The binder covers a mostly helical face of its target, a DUF305 domain-containing protein from Nocardiaceae, along with the loops at its edges. This surface mixes nonpolar side chains with polar and charged ones. The binder is a 64-residue minibinder made of two helices.

Target sequence: MDMGGQSTPSATTSAPARTGFNNADVSFLDMMYPHHSQAVDMARFVPSRSQNEQVRTLASGIMNAQAPEMQQISKLLQSFGKPAPVVGAQQMPGMPGMMSTEDMTALQGLSGKDFDRKWLQMMIDHHTGAITMANTELTSGANTDAIAFAKGIVAAQQTEIDQMRALLGSS

Starting binder sequence: PSEEDRQMAEAYFIIVDNLLEFASDAEAKALRTGSPEDIDLYARTVASLQRYVGFLLETLERMQ

Predicted complex (target, then binder):
């Protein structure tokens, strides 16, 4: 009795997982994924260029927080029936706080205290951009899970900004 | 190997796992539709995957 019924009504499922979301939710997630990807890239530069233990610890903490967040973004977009986000050469225009190719190249050319200072400045600007995008989602989004995610971004990344400012001020 | 390198490798494993799932989905759709848009998404996803696998391998090499 393995195939008694036609109980696979996937063609009749008219309520796809994307119910309860809007364009602001999608735009937020589409922008935040490559934004996070760049933060991971910036953190990758730290082990070979920084001797400051607090900068190194902060960088690994950022990677450990943002990689699972990238996975969460992907799952939300998938649940909306949206395509996978794209990173690298396809970046969305006007994403606040994104570093240019020139900025990333210049950062990679630094080491020691010069690297630490520039990295902290760039990462503060980058996080500030993420908070801006998250606040737009809090204002304009409709999906409860995306809104909850944005609230988490604001709280966590503000804490990291405070830490980075303290490191800059203690130099 | 440093704790920072281990944590970075773990982060890259998560990103690579996520991109493998997306590449599989994008490949299936491109094969099903044959559309230029679906083929392009698949190609871009594979490029992203290749990039992060490279970062992971560099990190693992430092840990040896």
């Amino acid at each position: 009795m393995d195939m008694g019924g036609q109980s696979t009504p996937s063609a009749t499922t008219s309520a796809p997982a994307r119910t309860g979301f809007n364009n602001a939710d999608v735009s937020f997630l589409d922008m935040m994924y490559p934004h996070h990807s760049q933060a991971v890239d910036m953190a990758r530069f730290v082990p070979s260029r920084s001797q400051n233990e607090q900068v190194r610890t902060l960088a690994s903490g950022i990677m450990n927080a943002q990689a699972p967040e990238m996975q969460q973004i992907s799952k939300l977009l998938q649940s909306f029936g949206k395509p996978a986000p794209v990173v690298g050469a396809q970046q969305m225009p006007g994403m606040p706080g994104m570093m240019s190719t020139e900025d990333m190249t210049a950062l990679q050319g630094l080491s020691g205290k010069d690297f630490d200072r520039k990295w902290l400045q760039m990462m503060i600007d980058h996080h500030t951009g993420a908070i801006t995008m998250a606040n737009t989602e809090l204002t304009s989004g409709a999906n409860t899970d995306a809104i909850a995610f944005a609230k988490g971004i604001v709280a966590a990344q503000q804490t990291e900004i405070d830490q980075m400012r303290a490191l800059l001020g203690s130099s | 190997p440093s704790e920072e390198d281990r944590q970075m490798a773990e982060a890259y494993f998560i990103i690579v796992d996520n991109l493998l799932e997306f590449a599989s989905d994008a490949e299936a759709k491109a094969l099903r539709t044959g559309s230029p848009e679906d083929i392009d998404l698949y190609a871009r996803t594979v490029a992203s995957l290749q990039r992060y696998v490279g970062f992971l391998l560099e990190t693992l090499e430092r840990m040896q």

Every structure here comes from a model, and every effect on binding is predicted from the modelled interface, not measured. Each round alters the incumbent, the best design so far, and is compared with it.

## Round 1: position 51

The change is arginine 51 to lysine, in the binder's second helix, where the arginine forms a salt bridge with the target's Asp41. The variant ranks better and becomes the incumbent.

Lysine keeps the positive charge and the salt bridge, while the binder's Glu21 gains a hydrogen bond to the target's Gln78. That distant bond may contribute, but the contacts at position 51 do not explain the gain.

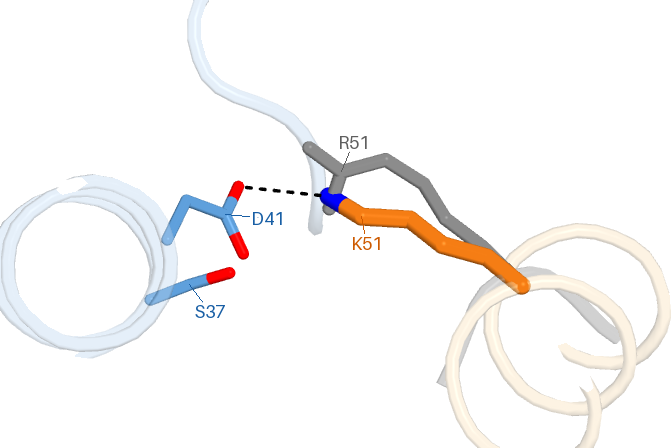
Arginine 51 to lysine beside the target's Ser37 and Asp41, with the old side chain in gray, the new one in orange and target residues in blue. Each close-up shows one of several predicted models, with close polar atoms joined by dashes; the text counts only contacts that most of the models share.

## Round 2: position 41

Leucine 41 to methionine alters a second-helix residue that only grazes the target's Pro83 and Ala84. The ranking stays about level, and the incumbent remains.

The flexible methionine rests against the target's Val86, but the binder's Asp25 loses its hydrogen bond to Gln78. The two effects may cancel, or both may be minor.

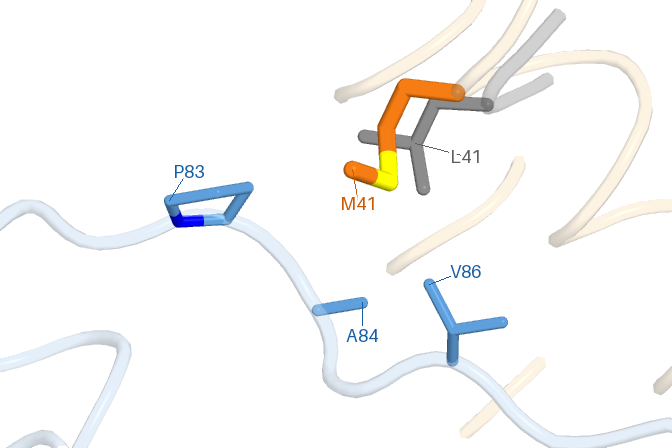
Leucine 41 to methionine near the target's Pro83, Ala84 and Val86.

## Round 3: positions 11, 12 and 19

The first helix takes alanine 11 to leucine, tyrosine 12 to lysine and leucine 19 to alanine. On the target, the old residues respectively sit against Met63, sit against Val40 and brush Tyr33. The modelled interface deteriorates sharply, and the changes are dropped.

The binder now docks differently. Leu11 meets the target's Pro68, Glu69, Gln72 and Phe149, while Lys12 and Ala19 lie loosely by its Ala148 and Gln163. Extra bulk at 11 or a charge at 12 could disturb the original nonpolar fit, but the causes cannot be separated.

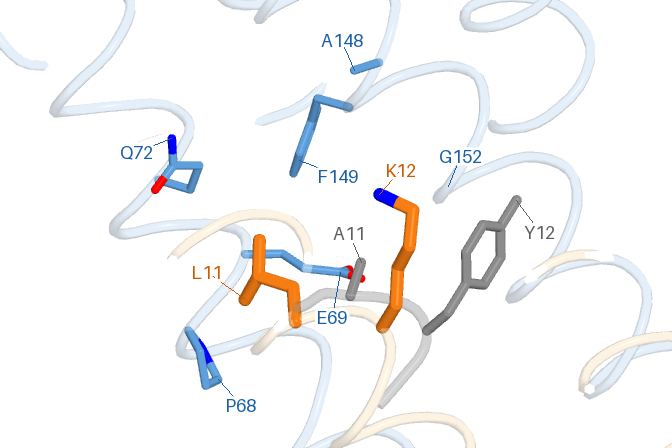
Alanine 11 to leucine and tyrosine 12 to lysine in superimposed designs, with the target's Pro68, Glu69, Gln72, Ala148 and Phe149.

## Round 4: position 22

Next is phenylalanine 22 to arginine, replacing a first-helix ring that lies against the target's Ser74, Ala84 and Pro85. This design ranks far higher and takes over as incumbent.

Arg22 still leans on Ala84, and it hydrogen-bonds to the target's Tyr33 and to the backbone of Ala84 and Pro85. Elsewhere, the binder's Glu4 trades a salt bridge with Arg56 for contacts with Thr57 and Ser60, and its Asn18 and Glu21 lose hydrogen bonds to Tyr33 and Gln78. The likely source of the gain is arginine's guanidinium group, which can donate hydrogen bonds to exposed loop carbonyls as a phenyl ring cannot.

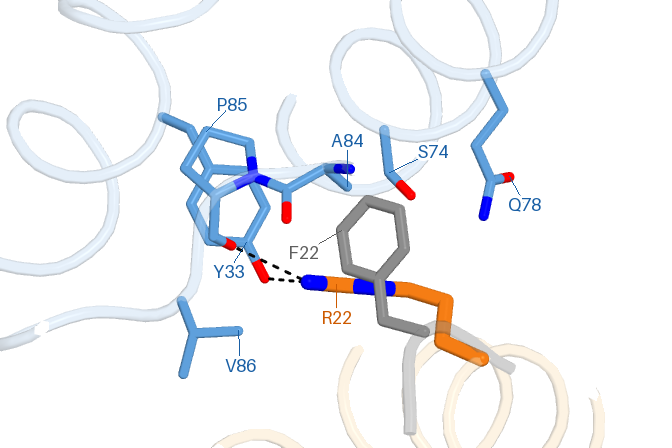
Phenylalanine 22 to arginine among the target's Tyr33, Ser74, Ala84 and Pro85.

## Round 5: position 14

Isoleucine 14 to tyrosine changes a first-helix residue that nestles against the target's Ala67, Pro68 and Gln71. The change is predicted to be harmful and is not kept.

Of those partners, tyrosine retains only Pro68, and the binder's Glu4 stops packing against Thr57. A long, flat ring probably fits this stretch of helix less closely than a compact branched chain.

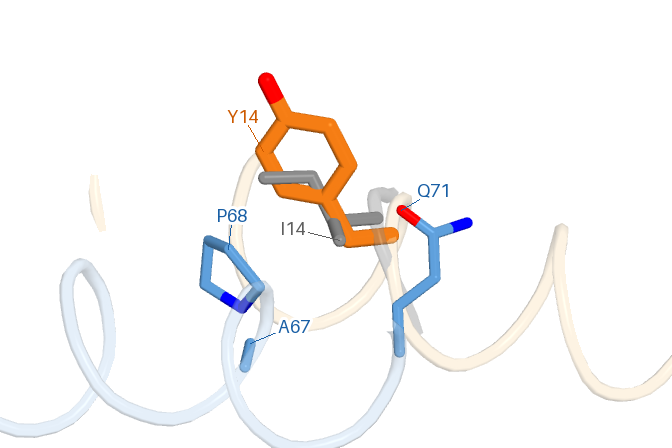
Isoleucine 14 to tyrosine against the target's Ala67, Pro68 and Gln71.

## Round 6: positions 10, 15 and 58

This round combines glutamate 10 to histidine, isoleucine 15 to valine and glutamate 58 to phenylalanine. Glu10 skims the target's Asn64, Ile15 presses on its Ala67 and Met70, and Glu58 forms a salt bridge with its Arg44. The variant ranks far worse and is discarded.

The model cannot place it reliably, so there are no new contacts to read. Valine offers less nonpolar surface and phenylalanine cannot form a salt bridge, but no single change can be blamed.

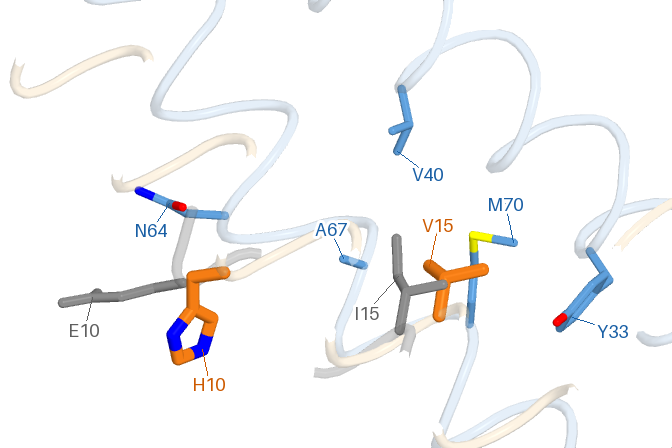
Isoleucine 15 to valine and glutamate 10 to histidine, with the target's Tyr33, Val40, Asn64, Ala67 and Met70.

## Round 7: position 55

With phenylalanine 55 to aspartate, an acid replaces a second-helix ring that lies against the target's Arg44. The swap is predicted to be harmless but no improvement, so phenylalanine stays.

Asp55 still touches that arginine and forms a salt bridge with it, yet also comes close to the target's negative Asp41. Other contacts shift too: the binder gains some at the target's Arg44 and Val87 and loses packing at Arg56 and Thr57. Attraction and repulsion plausibly offset each other, which is why a new charge should be checked against all its neighbours.

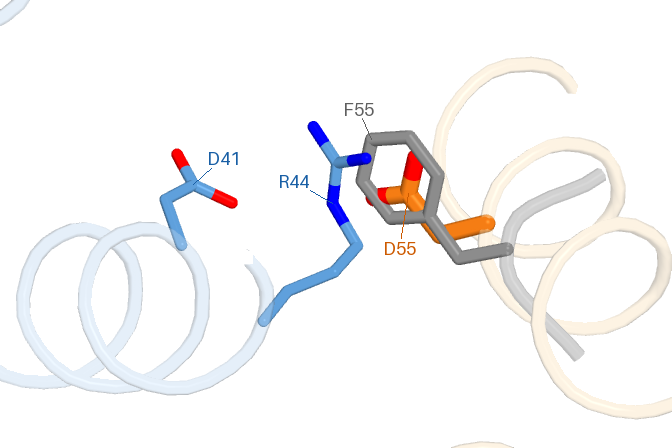
Phenylalanine 55 to aspartate beside the target's Asp41 and Arg44.

## Round 8: positions 12, 18 and 51

The changes are tyrosine 12 to leucine, asparagine 18 to aspartate and lysine 51 to methionine. Tyr12 contacts the target's Val40 and Met63, Asn18 touches its Gln71 and hydrogen-bonds to its Ser74, and Lys51 pairs with its Asp41. The modelled interface improves, and all three changes pass into the new incumbent.

Asp18, nearly the same shape as asparagine, keeps the old contacts and adds a salt bridge to the target's Lys75. Leu12 stays on Met63 while the binder's Ile15 picks up Val40. Met51 gives up the salt bridge and settles against the target's Val87, and the binder's Arg44 eases off Val86. The new charge pair and the rearranged nonpolar packing may both help, but the credit belongs to the set.

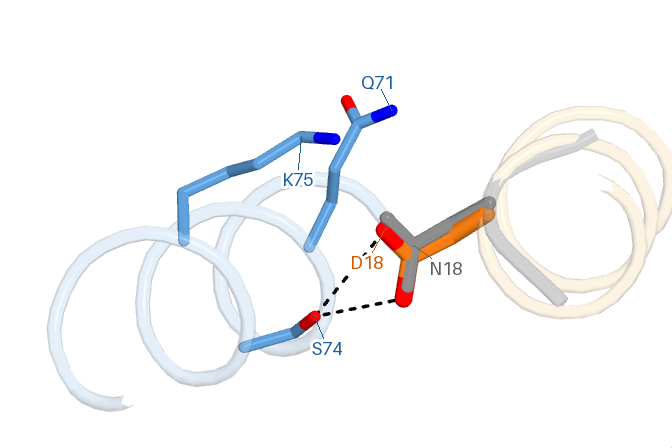
Asparagine 18 to aspartate in superimposed designs, with the target's Gln71, Ser74 and Lys75.

## Round 9: positions 7, 19 and 44

Glutamine 7 to histidine comes with leucine 19 to isoleucine and arginine 44 to isoleucine. Gln7, early in the first helix, hydrogen-bonds to the target's Ser60, and the other two lightly touch its Tyr33 and Val86, respectively. The combination ranks lower and is set aside.

His7 only brushes Ser60 and Asn64, Ile19 stays marginal, and Ile44 packs against Val86. The binder's Phe55 gains contact with the target's Asp41, but Asp18 loses its salt bridge to Lys75. The lost polar contacts may outweigh the added packing.

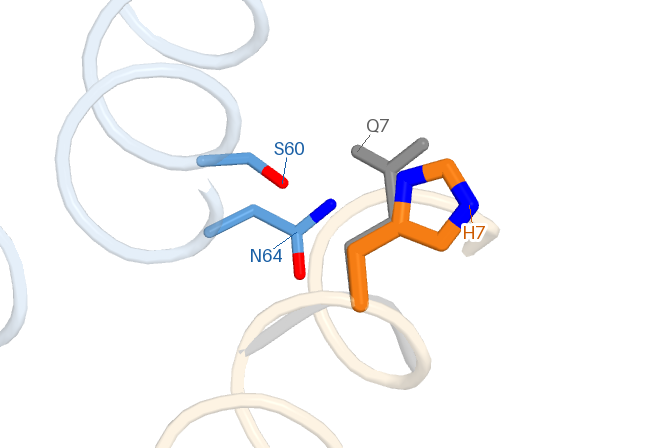
Glutamine 7 to histidine near the target's Ser60 and Asn64.

## Round 10: position 7

Glutamine 7 to methionine, made alone, replaces the amide that hydrogen-bonds to the target's Ser60. The design ranks about the same, and glutamine is retained.

Methionine lies along the target's Ser60 and Asn64. Close packing apparently can stand in for the hydrogen bond, so losing that bond need not by itself explain round 9.

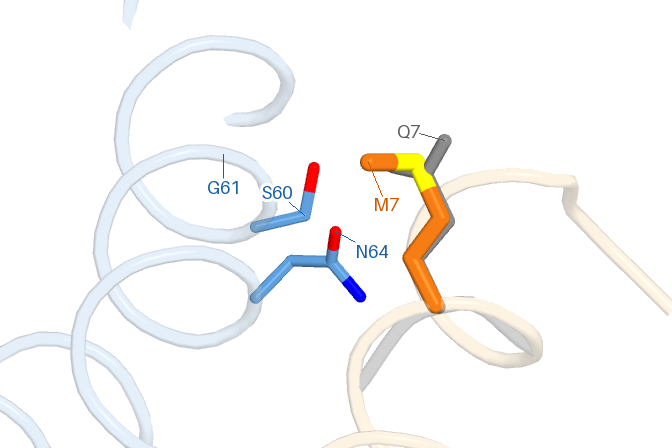
Glutamine 7 to methionine alongside the target's Ser60, Gly61 and Asn64.

## Round 11: position 22

Arginine 22 to lysine keeps the charge of the residue that bonds to the target's Tyr33 and the backbone of Ala84 and Pro85. Lysine ranks worse, so arginine stays.

Lys22 bonds to Tyr33, Ser74 and the Pro85 backbone, and touches Ala84 without bonding to its backbone. The binder's Asp18 loses its links to Ser74 and Lys75, despite new packing by the binder's Ala11, Thr45 and Phe55. Charge alone seems insufficient: the broad guanidinium probably spans the loop carbonyls better and leaves Ser74 free for Asp18.

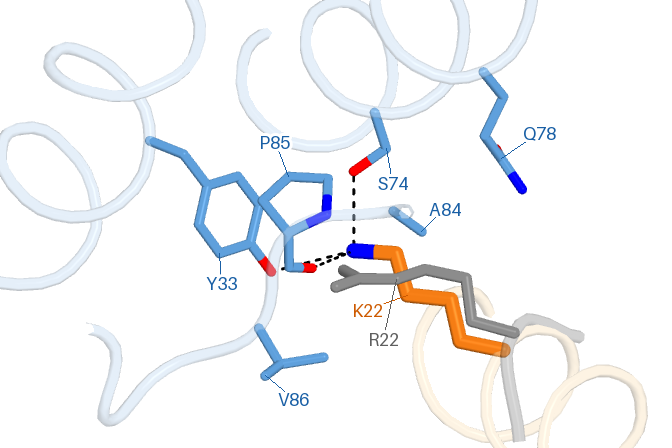
Arginine 22 to lysine among the target's Tyr33, Ser74, Ala84 and Pro85.

## Round 12: positions 4, 11 and 52

Here glutamate 4 to glutamine joins alanine 11 to leucine and tyrosine 52 to lysine. Glu4 hydrogen-bonds to the target's Thr57 and touches its Ser60, close to the like-charged Glu53. Ala11 rests on the target's Met63, and Tyr52 hydrogen-bonds to its Ser37. Together the changes are predicted to be very harmful, and none is kept.

No dependable binding arrangement emerges. Leucine at 11 also featured in round 3, which makes crowding there a suspect, though replacing Tyr52 or Glu4 could matter as much.

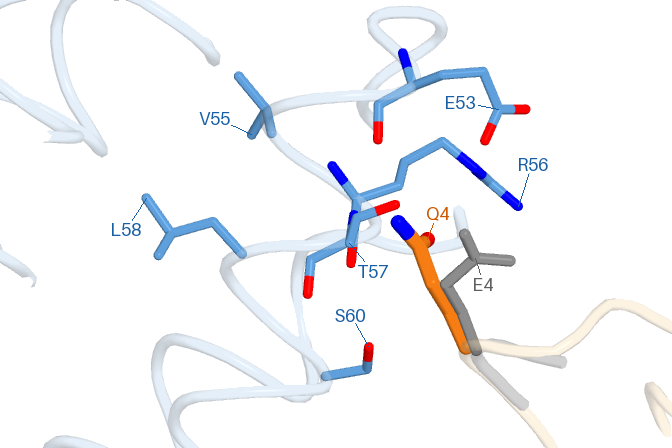
Glutamate 4 to glutamine in superimposed designs, near the target's Glu53, Arg56, Thr57 and Ser60.

## Round 13: positions 7, 51 and 62

The variant carries glutamine 7 to histidine, methionine 51 to leucine and arginine 62 to tryptophan. Gln7 bonds to the target's Ser60, while Met51 and Arg62 lie against its Val87 and Pro47, respectively. It ranks lower than the incumbent, which stands.

Trp62 covers Pro47 and Ser48, and the binder's Arg44 returns to Val86. However, His7 again makes only glancing contact, and Leu51 scarcely reaches Val87. Shorter side chains at 7 and 51 may loosen the fit, though neither is tested alone.

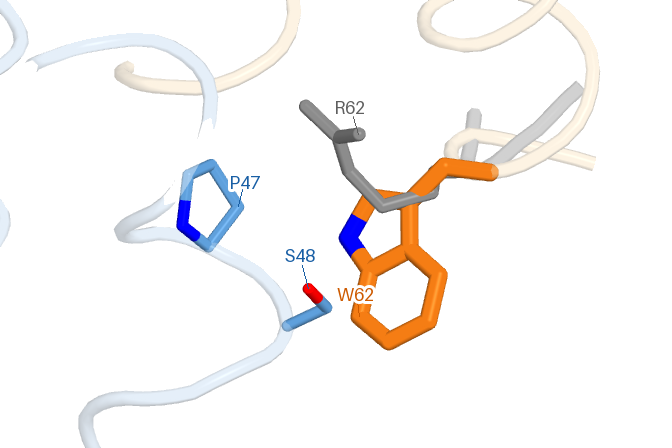
Arginine 62 to tryptophan by the target's Pro47 and Ser48.

## Round 14: positions 11, 28 and 44

Alanine 11 to arginine is combined with alanine 28 to glutamate and arginine 44 to methionine. Ala11 sits on the target's Met63, Ala28 has no lasting target contact, and the binder's Arg44 grazes Val86. The ranking falls far lower, and the variant is rejected.

Its position on the target is too uncertain to interpret. Of the replaced residues, Ala11 is the most closely engaged, so a long charged chain there is the likeliest problem, although this remains an inference.

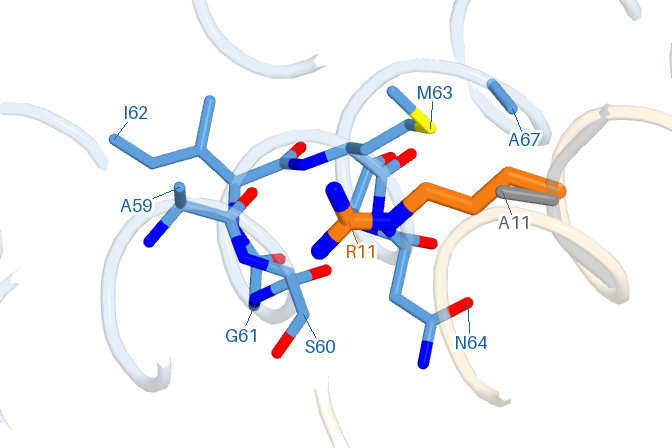
Alanine 11 to arginine in superimposed designs, near the target's Ser60, Met63, Asn64 and Ala67.

## Round 15: position 41

Leucine 41 to phenylalanine enlarges a residue now in light contact with the target's Pro83 and Val86. The ranking hardly moves, and leucine stays.

The ring packs against both residues. As with methionine in round 2, more contact here brings no predicted benefit, perhaps because this spot lies at the rim of the interface.

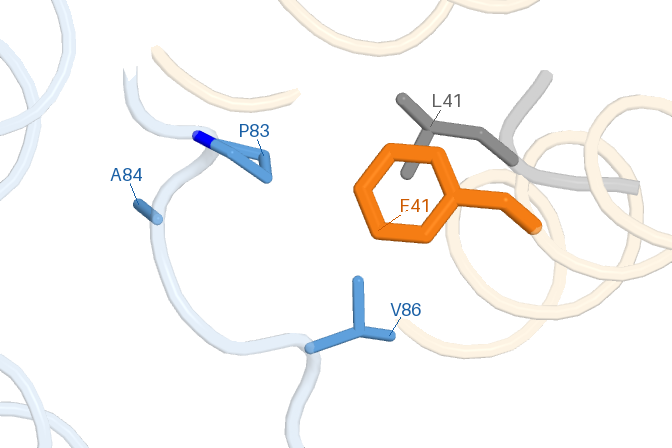
Leucine 41 to phenylalanine near the target's Pro83, Ala84 and Val86.

## Round 16: position 21

Glutamate 21 to aspartate shortens a first-helix side chain that forms a salt bridge with the target's Lys75. The change is predicted to be harmless, but gains nothing and is not adopted.

Asp21 holds no consistent contact with the target. The lost bridge may matter little because the binder's Asp18 already pairs with the same lysine.

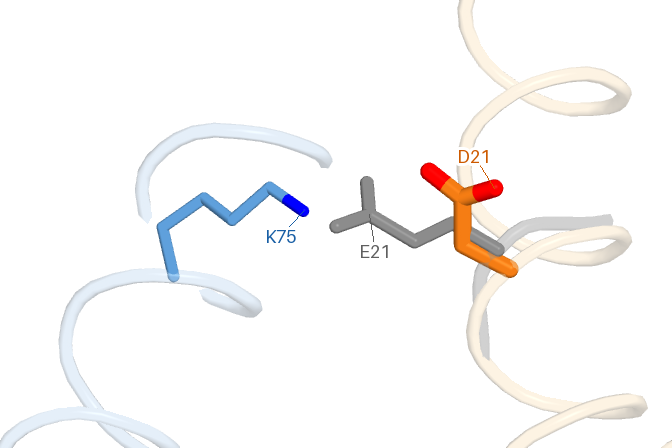
Glutamate 21 to aspartate near the target's Lys75.

## Round 17: position 48

Serine 48 to isoleucine replaces a small second-helix residue that just touches the target's Val86 and Val87. The modelled interface deteriorates greatly, so serine is kept.

Ile48 packs against both valines, which looks like a good chemical match, yet the binder's Asp18 loses its salt bridge to Lys75. The added bulk may nudge the binder out of position, but the contacts do not fully explain so large a drop.

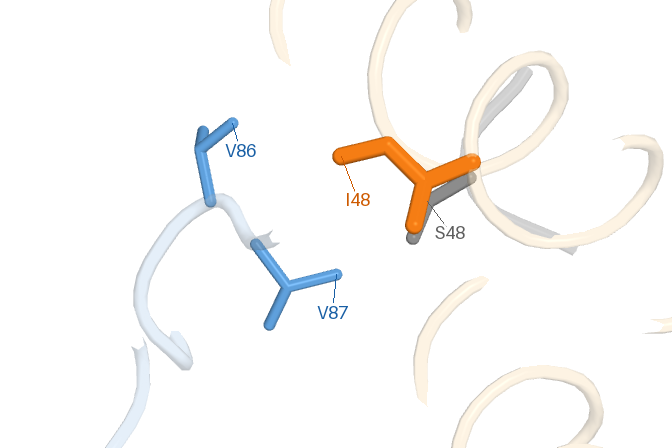
Serine 48 to isoleucine against the target's Val86 and Val87.

## Round 18: position 32

Arginine 32 to threonine changes a residue late in the first helix that has no regular partner on the target. The variant ranks about level, leaving the incumbent in place.

Threonine finds no partner either, consistent with a position outside the interface.

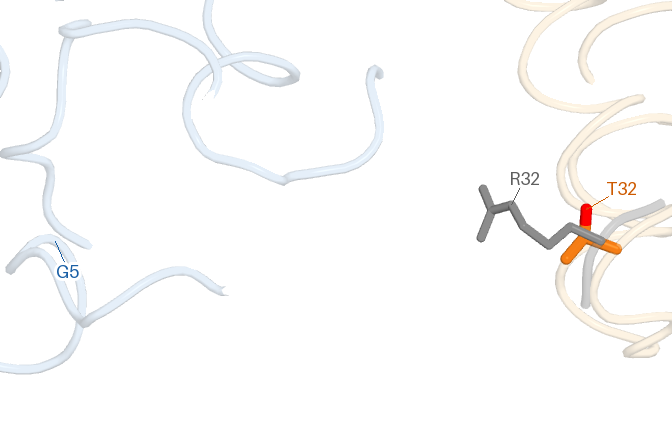
Arginine 32 to threonine, with the target's Gly5.

## The resulting design

The best design overall is the one from round 8, which differs from the start by Leu12, Asp18, Arg22 and Met51. It ranks far better than the starting binder, and its interface is predicted with confidence.

Final binder sequence: PSEEDRQMAEALFIIVDDLLERASDAEAKALRTGSPEDIDLYARTVASLQMYVGFLLETLERMQ

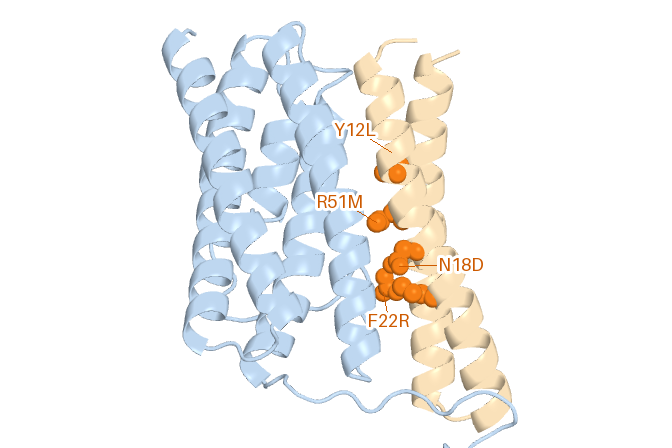
The whole final complex, with the target in pale blue, the binder in pale orange and side chains that differ from the start as orange spheres.

## What this target wants

The predictions favor a first helix that lays nonpolar side chains along the target's helices. The binder's Met8, Ala11 and Leu12 gather around Met63, Ile15 covers Val40, Ala67 and Met70, and Ile14 meets Pro68 and Gln71. Isoleucine is preferred to tyrosine at 14. Keeping position 11 small looks prudent, since every variant that enlarges it ranks far worse, though always alongside other changes.

The clearest preference is for arginine at binder position 22, bonding to the target's Tyr33 and the backbone of Ala84 and Pro85, where both phenylalanine and lysine rank lower. Nearby, an aspartate at 18 suits the target's Ser74 and Lys75, although its benefit is never isolated. At the helix's other end, Glu4 bonds to the target's Thr57, and either glutamine or methionine at 7 can meet Ser60.

On the second helix, the favored design puts Met51 against the target's Val87, Tyr52 by its Ser37, Phe55 and Glu58 against its Arg44, and Arg62 on its Pro47. Binder positions 21, 32, 41 and 55 tolerate the single changes tried, without gain. The predictions argue against isoleucine's bulk at 48, and more tentatively against histidine at 7 and changes that pull the binder's Asp18 away from the target's Lys75.